Client: The target is the gammaproteobacterial thiosulfate sulfurtransferase GlpE: MKKFSTVTVTGMPELLAADDALLLDCRLLRDYREGHIENAMHAHDDLVESLIKKADKATPLVIYCYHGHSSEHLAELFGNFGFQNVYSVEGGYARWLESRPPA

The starting minibinder is: MSKREELKKIKKMMKRALEVAREKKEQYEPGSEEGDKMMALLTKIFMSMHKDYLKLEKEIENE

Backbone model:
């Protein structure tokens, strides 16, 4: 049974409107530092462990990576630990970049 | 072994680690100290493989 859902880039704002929703960037740290989606936290080891140990399992988690593939693995990890509202972003950061207006 | 074959291997290992984590979660009482330590260890193992997966995927993309 799949332990997470997918969401499109255009669907993200509705999910992130919840006050307790978290946007997680699971790309490599260097790429996160060079640019990331506004308000995204880097899903480094300590953050992931802290969420699994301490966070309310109803907390909405919206997770993206480069292209929407590796974020599904992390989403499944959270789902296996009991998180109830886990989403992987289709197309990842690459799709988000394509969807925003030019500078 | 090619980089694409190595990537498939890491993906398979990550899927196995996720399965092990689910099975181990069922063996411990929720919130127990022993269960928490086991889940933290499994999380560290998974995150290590995930980083390796990301690095290799990026190397293939840059070829």
């Amino acid at each position: 049974m799949k332990k997470f859902s997918t969401v499109t880039v255009t669907g993200m704002p509705e999910l992130l409107a919840a006050d307790d929703a978290l946007l997680l960037d699971c790309r490599l740290l260097r790429d996160y530092r060079e640019g990331h989606i506004e308000n995204a936290m880097h899903a480094h080891d300590d953050l992931v462990e802290s969420l699994i140990k301490k966070a309310d399992k109803a907390t909405p988690l919206v997770i993206y990576c480069y292209h929407g593939h590796s974020s599904e693995h992390l989403a499944e990890l959270f789902g296996n630990f009991g998180f109830q509202n886990v989403y992987s972003v289709e197309g990842g950061y690459a799709r988000w970049l394509e969807s925003r207006p030019p500078a | 072994m090619s980089k694409r074959e190595e990537l498939k291997k890491i993906k398979k290992m990550m899927k196995r680690a996720l399965e092990v984590a689910r099975e181990k979660k069922e063996q411990y009482e929720p919130g127990s100290e022993e269960g928490d330590k086991m889940m933290a260890l499994l999380t560290k193992i998974f995150m290590s493989m995930h980083k390796d997966y990301l690095k290799l995927e990026k190397e293939i993309e840059n070829e």

Where do they meet?

Consultant: Binder helices 1 and 2 cover a largely helical site. Target L74, L77 and F81 offer hydrophobic surface beside H73, D45 and E49 form an acidic edge, and loops carry C26, L28 and Y66. Every structure and outcome here is a model's prediction, not a measurement.

Client: How does the binder with L18Y and K44H compare with the starting design in affinity?

Consultant: It falls short in the prediction. On helix 1, Y18 still rests on target E76 and L77 but loses leucine's backbone hydrogen bond to N80. On helix 2, H44 trades a salt bridge with target E49 for hydrogen bonds to D45 and E49. Either loss could matter.

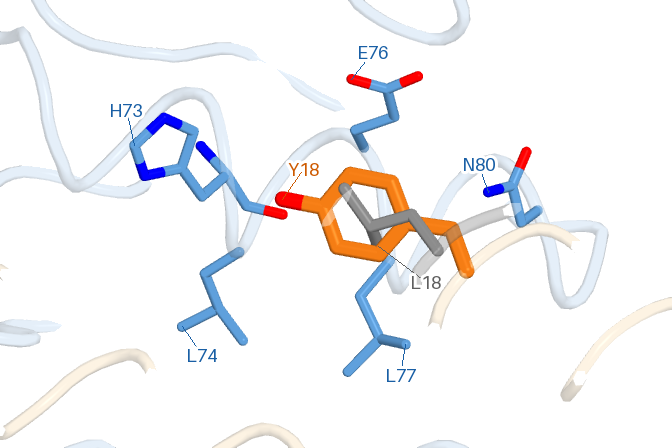
L18Y near target E76, L77 and N80, with the old side chain gray, the new one orange and target residues blue. Throughout, dashed lines are the polar contacts of just the one model drawn; the description keeps to bonds found in a majority of the models.

Client: Would K11R with M47T make binding worse or better?

Consultant: Worse, by prediction. R11 lies against target H73 as lysine does. T47 keeps target V48 and adds a hydrogen bond to D45, but helix 1 loses its bond to N80 and K25's contact with F81, which may outweigh that gain.

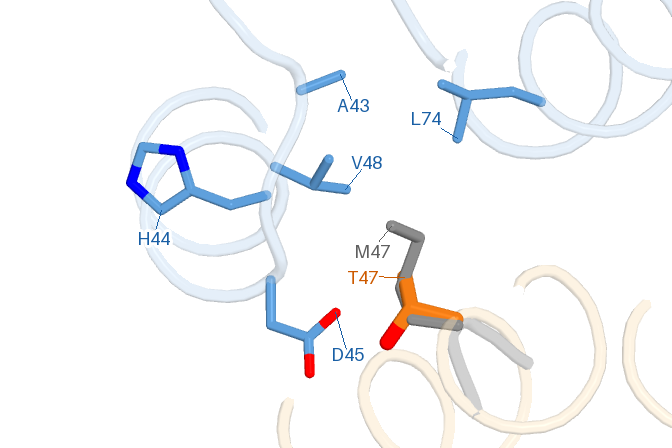
M47T beside target D45 and V48.

Client: Following F46V and H50T, how does the candidate bind?

Consultant: It is predicted to bind worse. Mid-helix 2, F46 spans target H73, L74 and L77, while valine reaches only L77. T50 gives up histidine's contact with target C26 and its hydrogen bond to the S70 backbone. Both replacements seem too short.

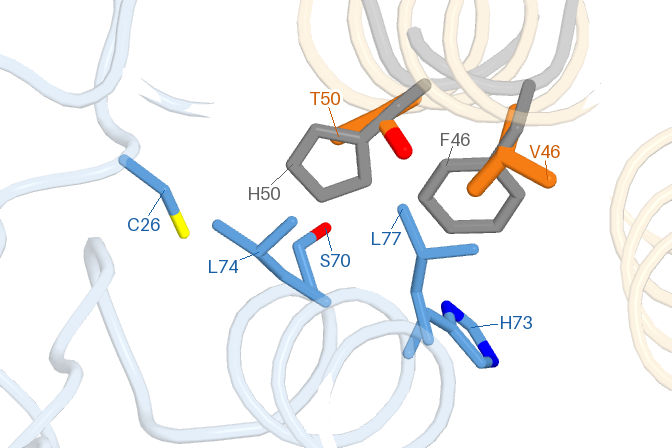
F46V and H50T with target C26, S70, H73, L74 and L77.

Client: How do L54P and E61D compare with the incumbent?

Consultant: They fall far short in predicted affinity. In the incumbent, L54 sits against target L28 and Y66, and E61 hydrogen-bonds to H67. The candidate has no reliable placement, so new contacts cannot be read. Proline plausibly disrupts helix 2.

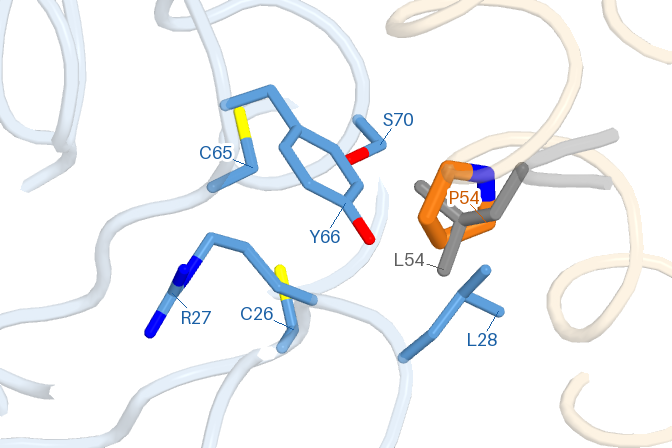
L54P near target L28 and Y66.

Client: Would L18W with T43V weaken or strengthen binding?

Consultant: Weaken it, the model says. W18 leaves target E76 and L77 and leans on N80 without the hydrogen bond. V43 keeps target E49 but exchanges I52 for V48. The bulky indole may fit leucine's place poorly.

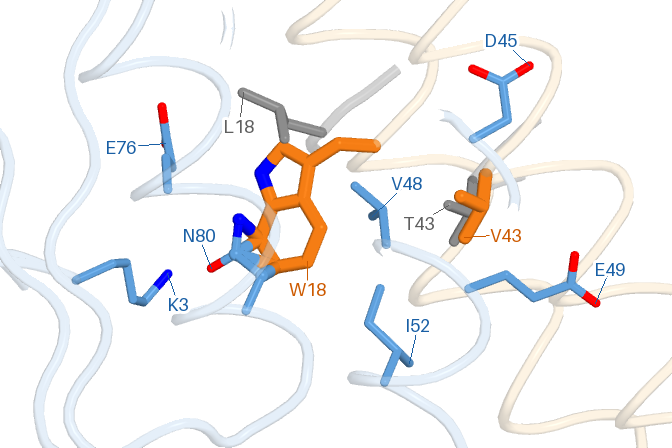
L18W and T43V with target V48, E49, I52, E76 and N80.

Client: After L18F and K51L, how does it bind?

Consultant: Comparably, as predicted, but in a different pose. Neither new residue holds a steady contact, so L18's packing and K51's salt bridge to target D45 are gone. The tie says little about tolerance in the original pose, and the incumbent stays.

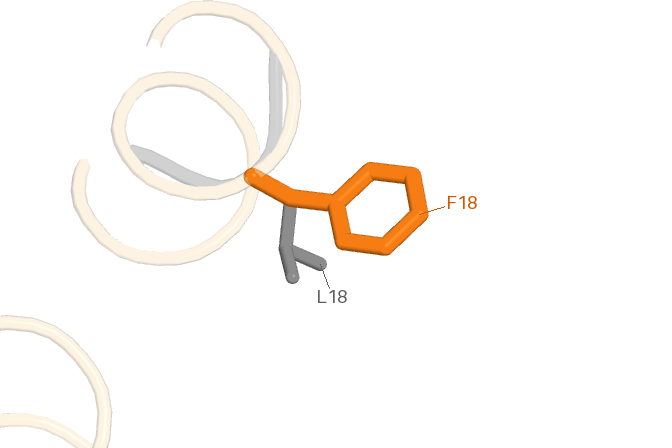
L18F, with the old binder overlaid on the new pose.

Client: Where do R22Y and K58F stand against the incumbent?

Consultant: Far below it in predicted affinity. R22 only grazes target N80, and Y22 only grazes target K3. F58 loses lysine's salt bridge to target D31 and finds no substitute, which is the likelier cost.

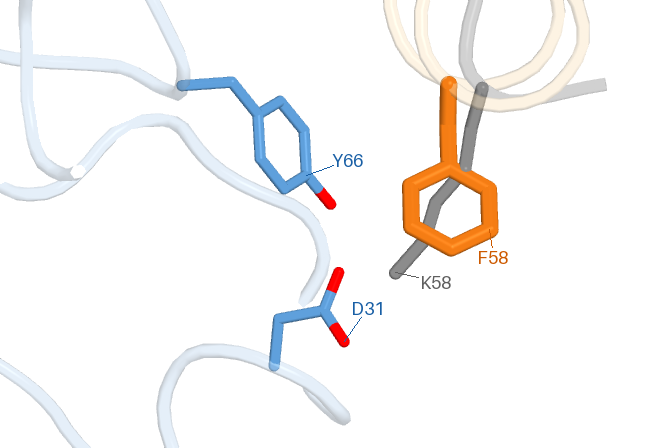
K58F with target D31 and Y66.

Client: Would K51Q with K55E hurt or help?

Consultant: Help, the prediction says, so this becomes the incumbent. Q51 surrenders the salt bridge to target D45, but E55 keeps L28 and pairs with R30. An acid probably suits that arginine better than lysine does. Binder R22, M47 and K58 also settle against target N80, D45 and Y66, respectively.

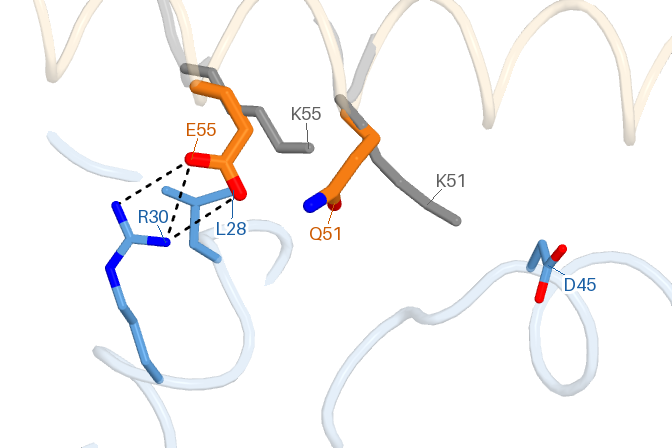
K55E and K51Q with target L28, R30 and D45.

Client: Following A40S and H50F, how does binding compare?

Consultant: It is predicted to be better, and both edits carry forward. S40 adds a hydrogen bond to alanine's contact with target E49. F50 covers C26 and S70 as histidine does, perhaps benefiting from a less polar ring. Binder L42 also gains F81, and E57 bonds to S70. Neither edit can claim sole credit.

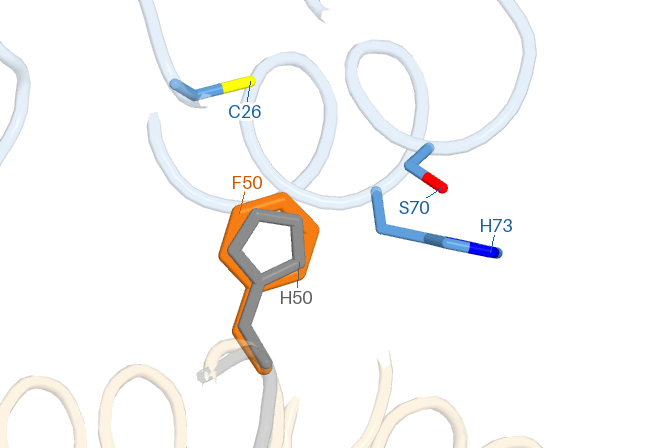
H50F with target C26, S70 and H73.

Client: How does a candidate with F46L and E55R compare?

Consultant: Its predicted affinity falls far short. L46 keeps target L77 and gains F81 but lets go of H73 and L74. R55 loses L28 and the salt bridge, and is probably repelled by target R30.

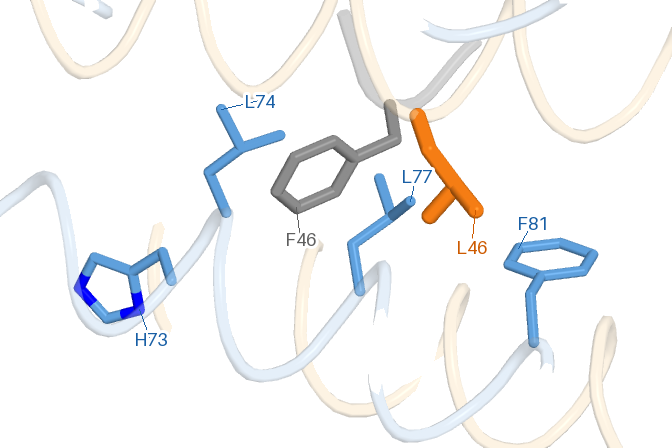
F46L with target H73, L74, L77 and F81.

Client: Would F50M with Y53F be worse or better?

Consultant: Neither, by prediction, so the incumbent stays. M50 keeps target C26 and exchanges S70 for L74, while position 53 just brushes S70 with either ring. A long nonpolar chain seems an adequate substitute at 50.

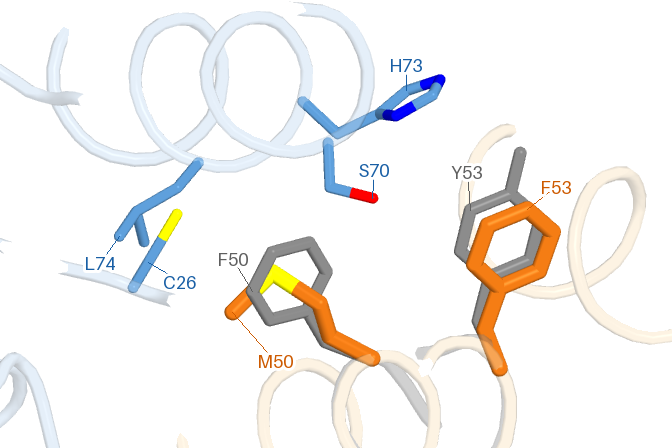
F50M and Y53F with target C26, S70, H73 and L74.

Client: After M13Q and A17V, how does it bind?

Consultant: Better in the model, making this the incumbent. Neither helix 1 position has a steady target contact before or after, although binder M38 now meets F81. The contacts do not really explain the gain, which may come from how the helices sit together.

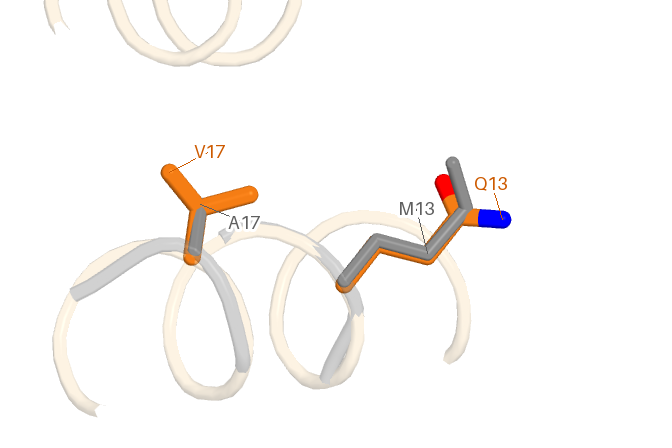
M13Q and A17V on the binder.

Client: How do M39V and F46M compare in affinity?

Consultant: They match the incumbent closely in prediction and are not kept. V39 retains target I52 and F81 and adds K53. M46 holds H73 and L77, while binder M47 picks up the L74 it releases, possibly compensating.

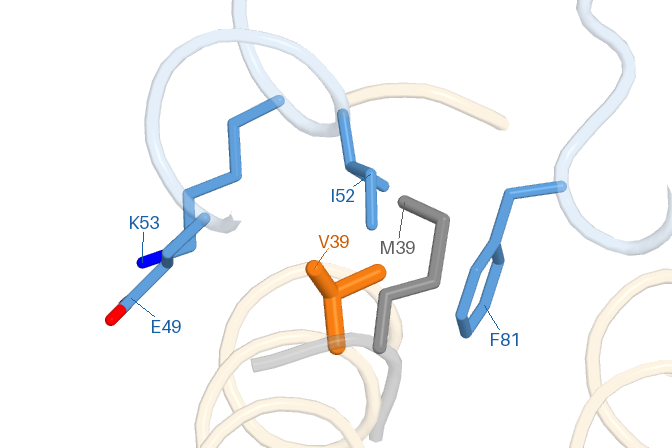
M39V with target I52, K53 and F81.

Client: Would K44N with F46Q lower or raise affinity?

Consultant: Lower it sharply, the model predicts, and the pose changes. N44 loses the salt bridge to target E49, and Q46 has no lasting contact. A polar amide probably suits target L74 and L77 poorly.

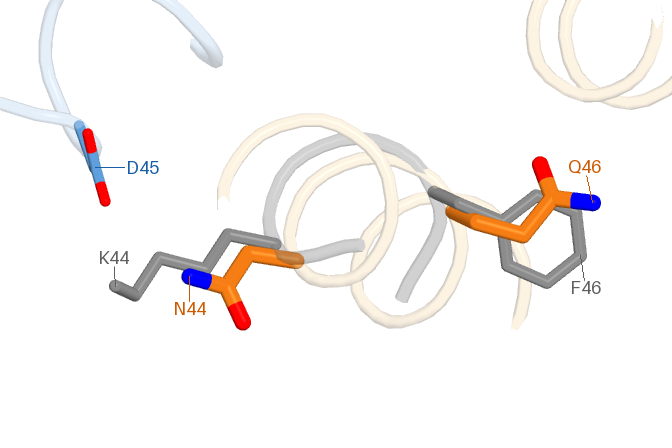
F46Q and K44N near target D45, with the old binder overlaid on the new pose.

Client: Following T43I and F50A, how does the candidate bind?

Consultant: It is expected to bind far worse. I43 keeps target E49 and I52 but drops V48. A50 loses C26 and S70, presumably leaving a gap, and helix 1 sheds contacts with N80 and F81.

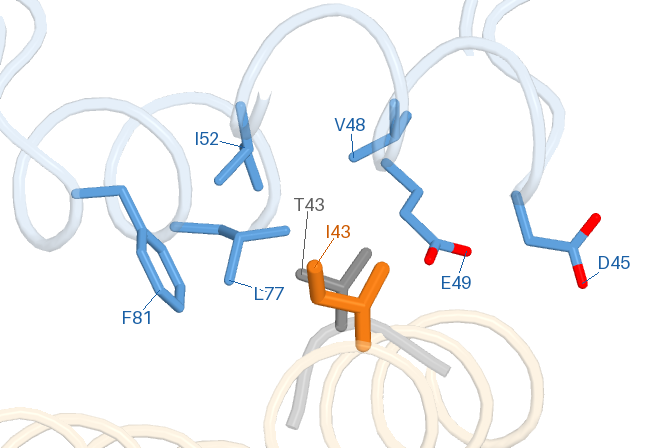
T43I with target V48, E49 and I52.

Client: Where do M39F and E55D stand?

Consultant: Far short of the incumbent in predicted affinity. F39 keeps target F81 but loses I52, and binder M38 and L42 come off F81, perhaps crowded out. D55 preserves the charge but, one carbon shorter, scarcely reaches target L28 and R30.

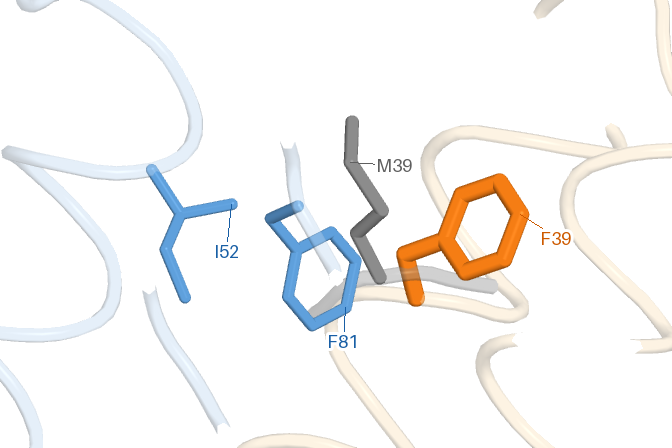
M39F with target I52 and F81.

Client: Would L54F with K58L make binding worse or better?

Consultant: Far worse, by prediction. L54 nestles among target R27, L28, C65 and Y66, and K58 engages D31 and Y66. The candidate adopts another pose, with neither replacement in steady contact. The ring may be too large, and leucine cannot form a salt bridge.

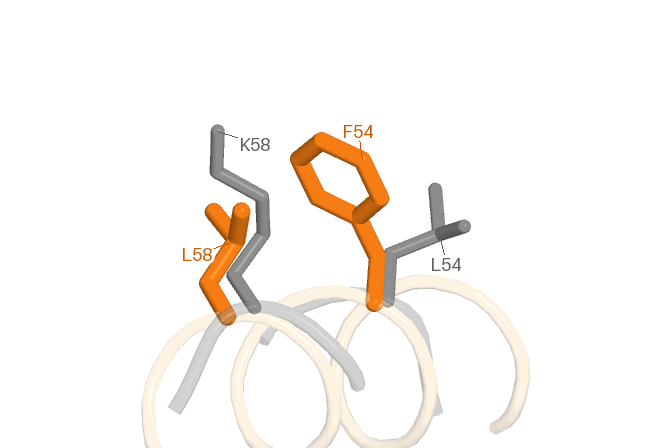
L54F and K58L, with the old binder overlaid on the new pose.

Client: After S40N and M47N, how does it bind?

Consultant: Far worse in the model. N40 loses serine's hydrogen bond to target E49. N47 keeps D45 but loses V48, which probably prefers methionine's nonpolar reach. Binder contacts with N80 and F81 thin out too.

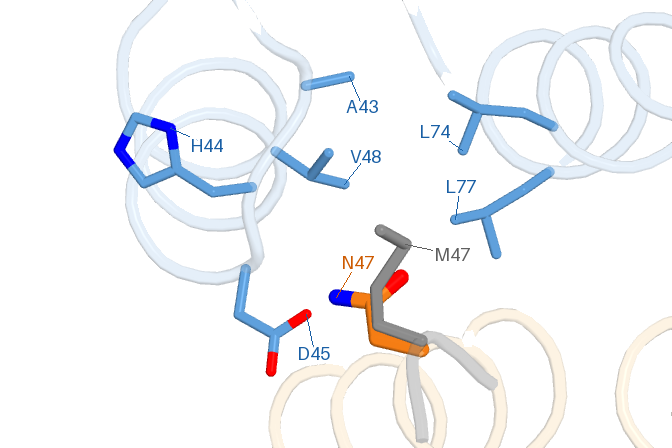
M47N beside target D45 and V48.

Client: Which design is best overall?

Consultant: The one carrying M13Q, A17V, A40S, H50F, K51Q and K55E. Its predicted binding is far better than the starting design's, and its interface is modelled with confidence.

Its sequence is: MSKREELKKIKKQMKRVLEVAREKKEQYEPGSEEGDKMMSLLTKIFMSMFQDYLELEKEIENE

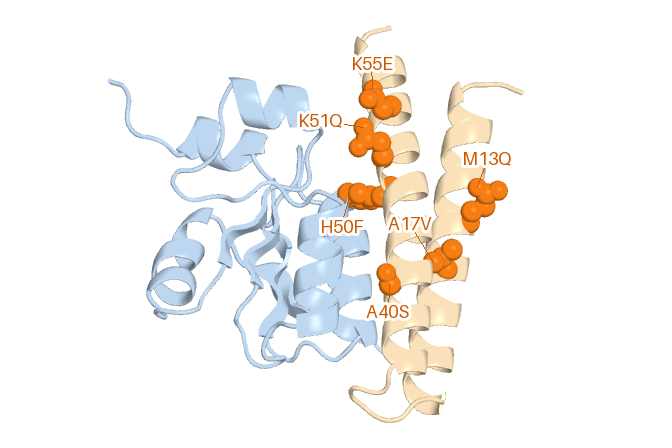
The final complex, with the target pale blue, the binder pale orange and the changed side chains as orange spheres.

Client: What does this target want from a binder?

Consultant: The edits come in pairs, so individual preferences are inferences. The predictions favor a hydrophobic core on helix 2: phenylalanine or methionine at 46 against target H73 and L77, either one at 50 over C26, methionine at 47 on V48, and leucine at 54 by L28 and Y66. Binder L18 rests on target L77, while M38, M39 and L42 gather around F81.

Around that core, they favor complementary partners: binder S40 and K44 for target E49, E55 for R30, and K58 for D31. They disfavor shrinking 46, 47 or 50 to short side chains, aromatic rings at 39 or 54, tyrosine or tryptophan at 18, proline within helix 2, arginine or aspartate at 55, and a nonpolar residue at 58.